# Mutating a minibinder against a bacterial NTF2 domain

The starting design is a 64-residue helical minibinder that finds no reliable placement on its target, a bacterial NTF2 domain-containing protein. Every structure and binding outcome here comes from computation, not measurement.

Target sequence: METTVEQAKEFFEHYQTMFDSGDMEAFSKLFAEPFISVRPDGSVQSMPTNKCALKFFSEVYDNWKAEGYSSFRTKDFQVTPIGKDSMLVTFTWVMLDDSQNAIREWRQSYNLLARSSSWVVITSTFHA

Starting binder: DPNVDAERLYTVAEVEKMYGKYKKSEMRQFFDATMRAVRKEAKGGKVTGAELKELVRYYFFPPP

Each step mutates the parent, meaning the best design so far. Residues belong to the binder unless marked as the target's.

1. Do M27→W, in a loop, and Y59→Q, in helix 3, damage the interface? Neither old residue has contacts that can be trusted. Yes, predicted binding suffers. The variant also lacks a clear placement, so the structure offers no reason.

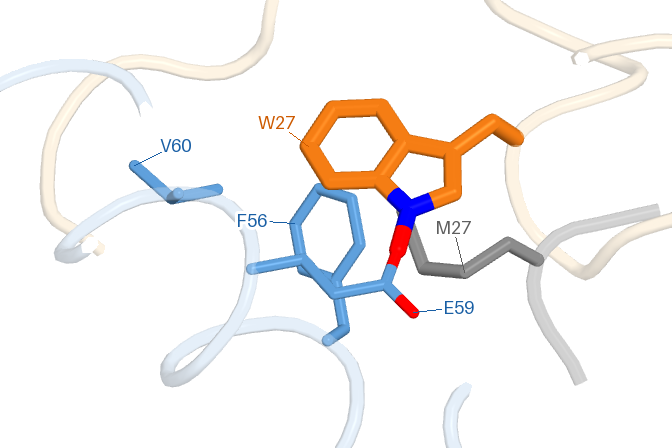
M27→W near target F56, E59 and V60, with the old side chain gray, the new one orange and target residues blue. These views use one predicted model apiece and draw its polar contacts as dashes; a bond that most other predictions lack is treated as absent in the text.

2. How does the loop variant F61→M compare with the parent, where the partners of F61 are uncertain? It is predicted to bind more weakly. Its placement remains too doubtful to show why.

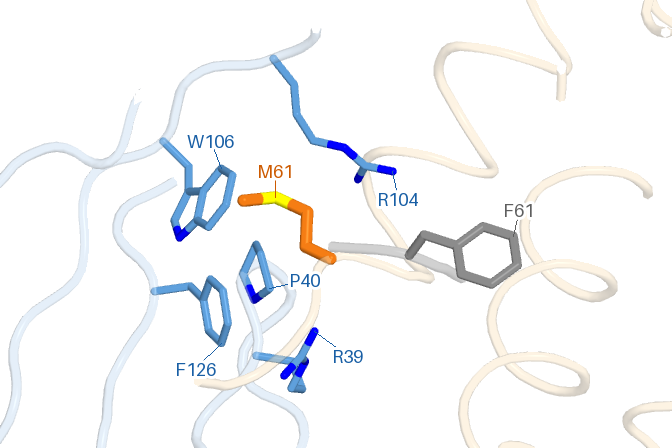
F61→M, with the old binder laid onto the new pose, near target R39, P40, R104, W106 and F126.

3. Is binding diminished by F30→S, at a helix 2 position with no established contacts? No, predicted binding is enhanced, and this becomes the parent. The binder now has a defined placement, with S30 hydrogen-bonding to target R39 and Q45. A small hydroxyl probably suits these polar strand residues better than a bulky ring.

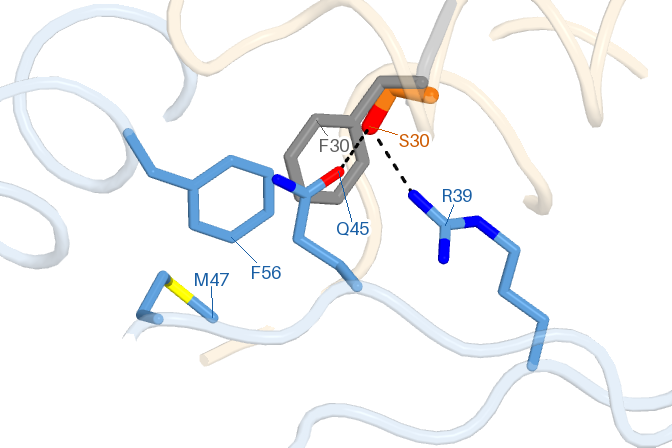
F30→S with target R39, Q45, M47 and F56.

4. Loop residue D1 lies near the like charge of target E67, and Y58 in helix 3 rests against target F126. Do D1→P and Y58→T harm the interface? No, predicted binding benefits greatly, and both are kept. P1 meets target N63, while T58 touches target P40 and hydrogen-bonds to target R104. Among other shifts, E54 gains a salt bridge to target R104. Less repulsion and a better-seated helix may both contribute.

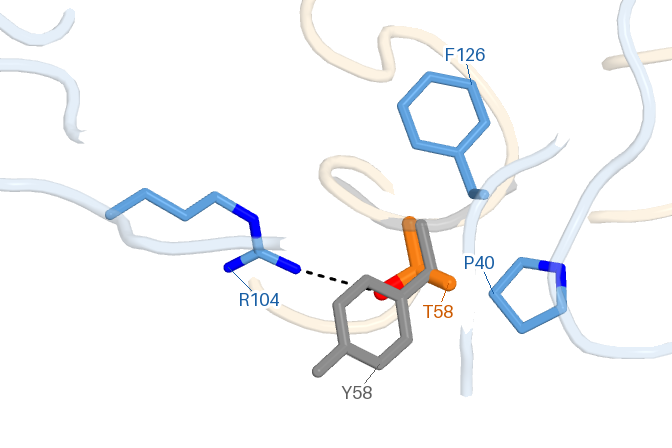
Y58→T with target P40, R104 and F126.

5. S30 bonds to target R39 and Q45, and P63 in the C-terminal tail lies against target W64, M95 and W106. How does a variant with S30→Q and P63→V bind? Far more weakly than the parent, by prediction. Q30 keeps a bond to target Q45 but none to target R39, and V63 trades target M95 for target F19 and F72. The lost bond or a more flexible tail could be responsible.

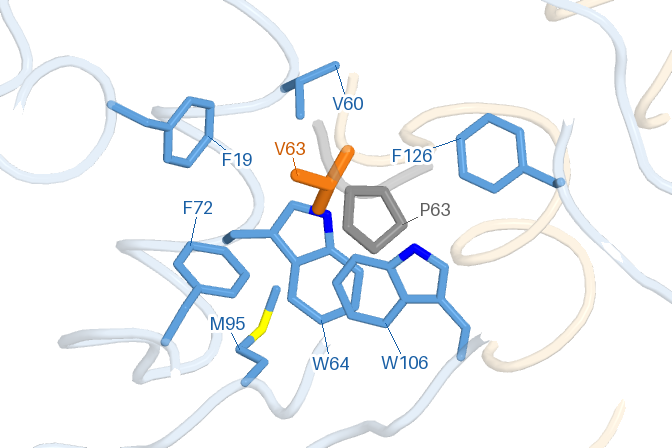
P63→V with target F19, V60, W64, F72, M95, W106 and F126.

6. In the tail, F61 contacts target E59, N63 and W64, and P62 contacts target R39, F56 and F126. Is binding diminished by F61→Q with P62→V? Yes, it is predicted to fall sharply. Q61 retains only target N63, V62 retains only target R39, and E54 and T58 lose their bonds to target R104. One or both rings probably help hold this end of the binder in place.

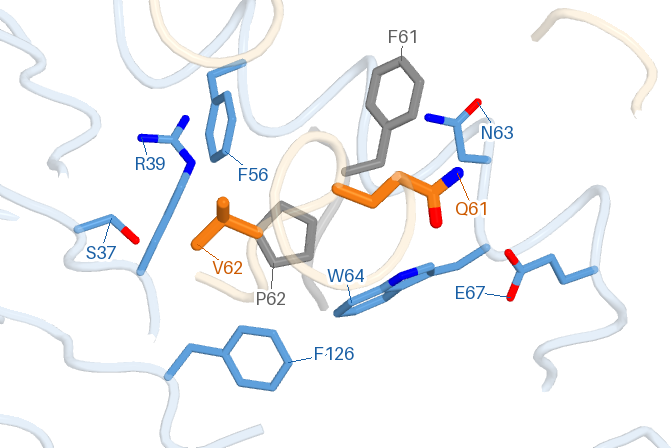
F61→Q and P62→V with target residues including R39, F56, N63, W64 and F126.

7. Loop residue E7 has no lasting target contact, and F60 in helix 3 only grazes target F56. Do E7→N and F60→L damage the interface? No, predicted binding benefits, and both pass into the parent. N7 stays free and L60 still grazes target F56. Elsewhere, Q29 gains contact with target V44 and P1 leaves target N63. These small changes do not clearly explain the gain.

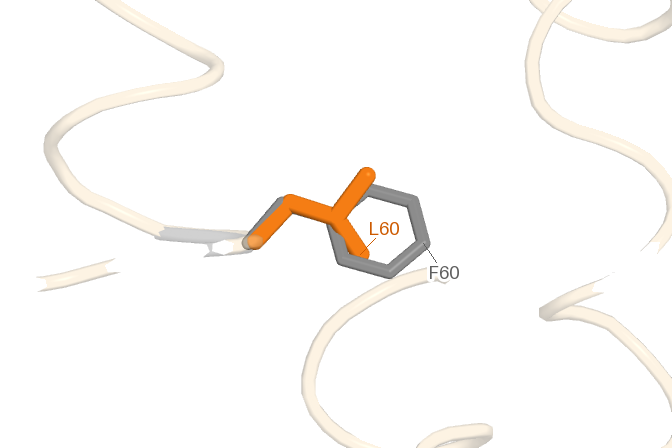
F60→L, with no target residue close enough to draw.

8. E54 in helix 3 forms a salt bridge with target R104. How does the E54→D variant compare with the parent? It is expected to bind far more weakly. D54 has no stable partner, and P64 loses a backbone hydrogen bond to target Y110. Aspartate keeps the charge but is one carbon shorter, which suggests that reach matters.

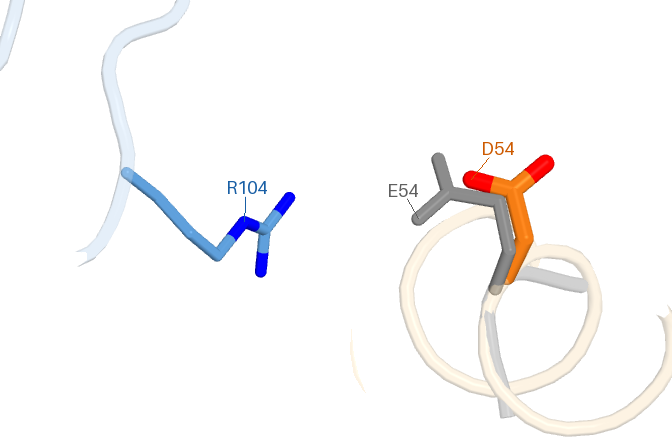
E54→D with target R104.

9. Is binding diminished by E54→V, which replaces the same partner of target R104? Yes, greatly so in the prediction. V54 makes no lasting contact. Valine has neither charge nor reach, so the missing salt bridge is again the likely cause.

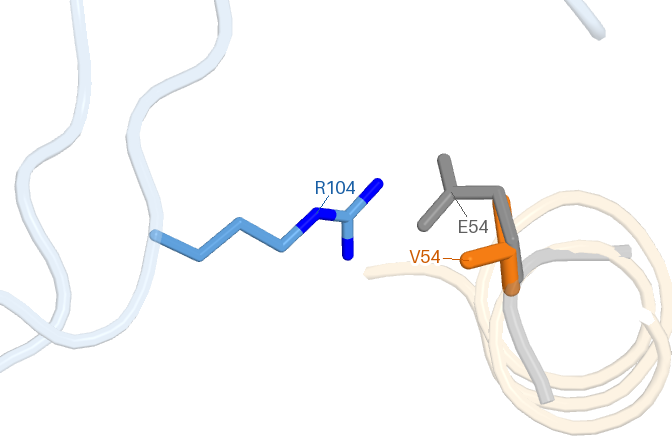
E54→V with target R104.

10. Y22 in helix 1 leans on and hydrogen-bonds to target E59, while R36 in helix 2 brushes target S43. Do Y22→N and R36→I harm the interface? Yes, predicted binding suffers badly. Neither new residue holds a contact, and Q29 loses some of its grip on target V44 and Q45. Asparagine may be too short to replace tyrosine, though its effect is not isolated.

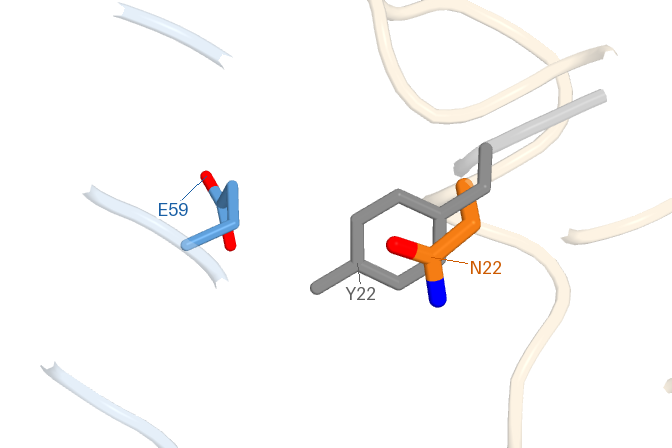
Y22→N with target E59.

11. Q29 in helix 2 lies along a target strand, touching its V44 and Q45 and hydrogen-bonding to its Q45 and S46. How does the Q29→H variant bind? Its computed binding is far weaker than the parent's. H29 makes only a backbone hydrogen bond with target Q45. The ring apparently cannot reproduce the bonds of glutamine's flexible amide.

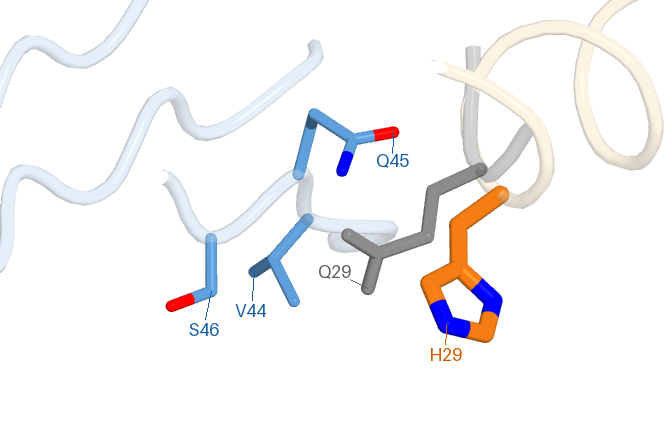
Q29→H with target V44, Q45 and S46.

12. Is binding diminished by S30→A, where serine hydrogen-bonds to target R39 and Q45? Yes, predicted binding is diminished. A30 only skims target R39, Q45 and F56, and neighbouring Q29 loses contacts too. Small size alone seems insufficient, with the hydroxyl making its own contribution.

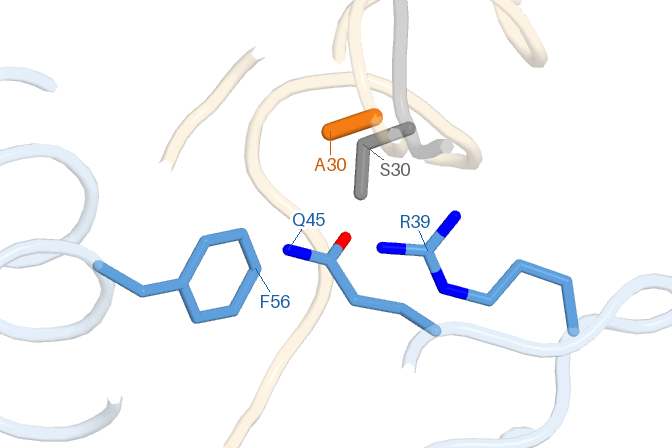
S30→A with target R39, Q45 and F56.

13. Q29 grips the target strand, while P64 nestles among target Y15, F19, F27 and F72 and makes backbone hydrogen bonds to target Y15, Q108 and Y110. Do Q29→A and P64→R damage the interface? Yes, modelled binding suffers heavily. R64 keeps those bonds and reaches more aromatic residues, but A29 merely touches target Q45. The cost may come from losing the amide, from placing a charge in a hydrophobic pocket, or both.

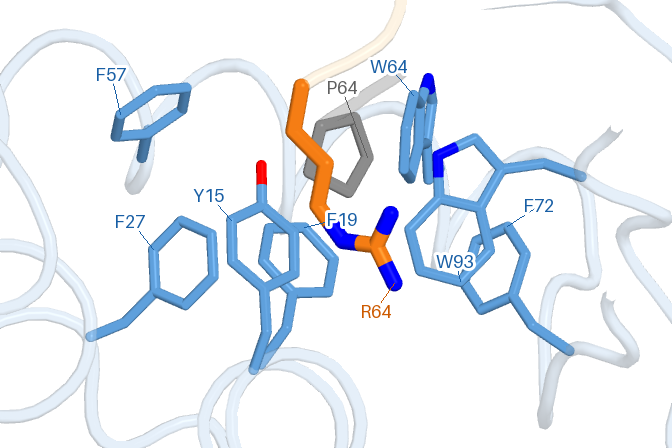
P64→R with target Y15, F19, F27, F57, W64, F72 and W93.

14. M27 rests against target F56 and E59, and S30 bonds to target R39 and Q45. How does M27→F with S30→A compare with the parent? The variant is predicted to bind far more weakly. F27 adds contact with target K55, while A30 keeps only a backbone bond with target Q45. The drop exceeds that for S30→A alone, suggesting that the rigid ring adds a cost in this pairing.

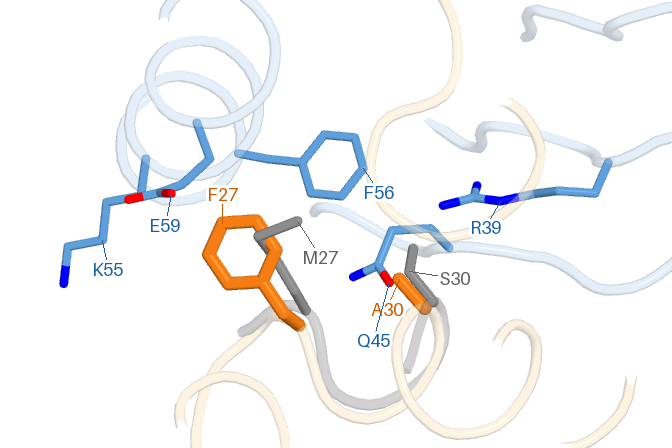
M27→F and S30→A with target R39, Q45, K55, F56 and E59.

15. Y22 bonds to target E59, and R57 in helix 3 lies against target W64 and R104 while forming a salt bridge to target E67. Is binding diminished by Y22→N with R57→M? Yes, the predicted loss is large. N22 loses contact, and M57 keeps the packing without the bridge. The lost polar interactions seem to outweigh any relief of repulsion from target R104, though neither mutation is tested alone.

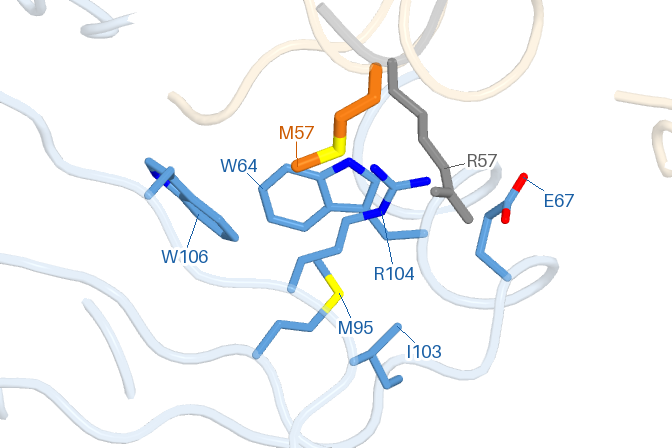
R57→M with target W64, E67, M95, I103, R104 and W106.

16. Does Q29→D harm the interface, where glutamine engages target V44, Q45 and S46? Yes, predicted binding suffers severely. D29 only brushes target V44 and Q45, and P64 loses its bond to target Y110. Aspartate is shorter and its side chain cannot donate hydrogen bonds, which probably breaks the network.

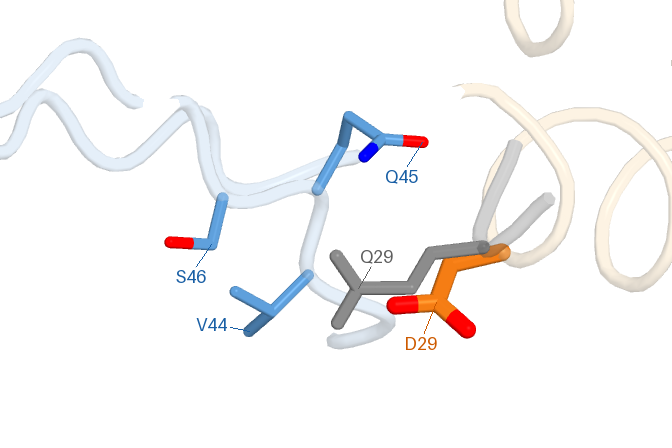
Q29→D with target V44, Q45 and S46.

17. Q29 holds the target strand, and E54 pairs with target R104. How does a variant with Q29→D and E54→K bind? It is expected to bind more weakly than the parent. D29 makes only a backbone bond with target Q45, and K54 finds no steady partner. Both losses fit earlier steps, but the contacts do not clearly explain why the pair fares less badly than Q29→D alone.

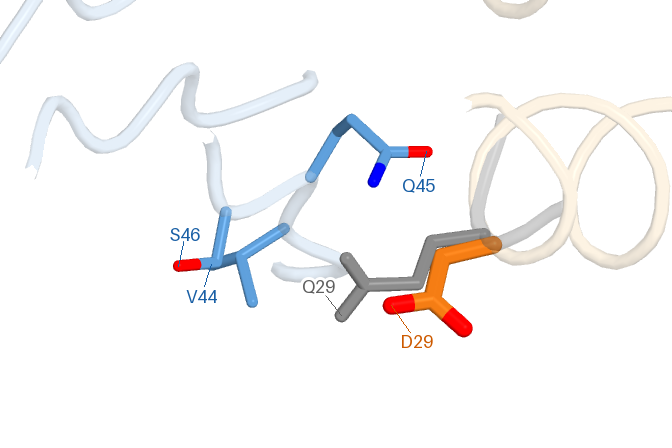
Q29→D in the double mutant, with target V44, Q45 and S46.

The best design overall comes from step 7. It carries D1→P, E7→N, F30→S, Y58→T and F60→L, has a confidently modelled interface, and is predicted to bind far better than the start.

Final binder: PPNVDANRLYTVAEVEKMYGKYKKSEMRQSFDATMRAVRKEAKGGKVTGAELKELVRTYLFPPP

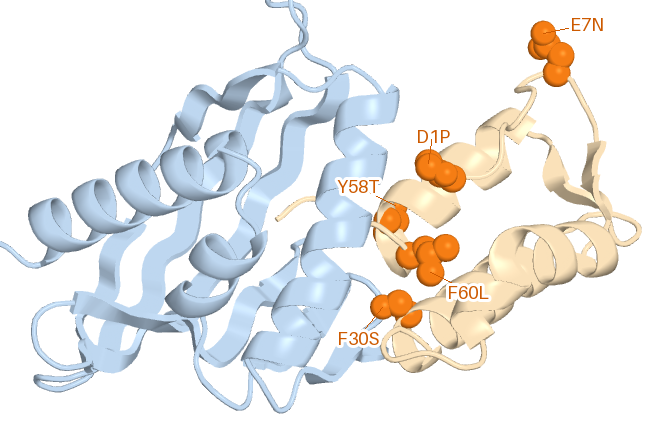
The whole final complex, with the target pale blue, the binder pale orange and side chains that differ from the start as orange spheres.

What does this target want from a binder? Along its strands, the predictions favor polar side chains of a particular length: glutamine at binder position 29 for target Q45 and S46, serine at 30 for target R39 and Q45, and glutamate at 54 for target R104. Single mutations support all three.

The evidence elsewhere comes mostly from paired mutations and is less certain. It favors T58 beside target P40 and R104, Y22 and R57 reaching target E59 and E67 respectively, and flexible M27 against target F56. It also favors a stiff, nonpolar tail, F61 followed by P62, P63 and P64, among the target's aromatic residues.

The predictions argue against replacing the amide at binder position 29, adding bulk or removing the hydroxyl at 30, and shortening or removing the acid at 54. Extra packing elsewhere does not appear to make up for losing these polar contacts.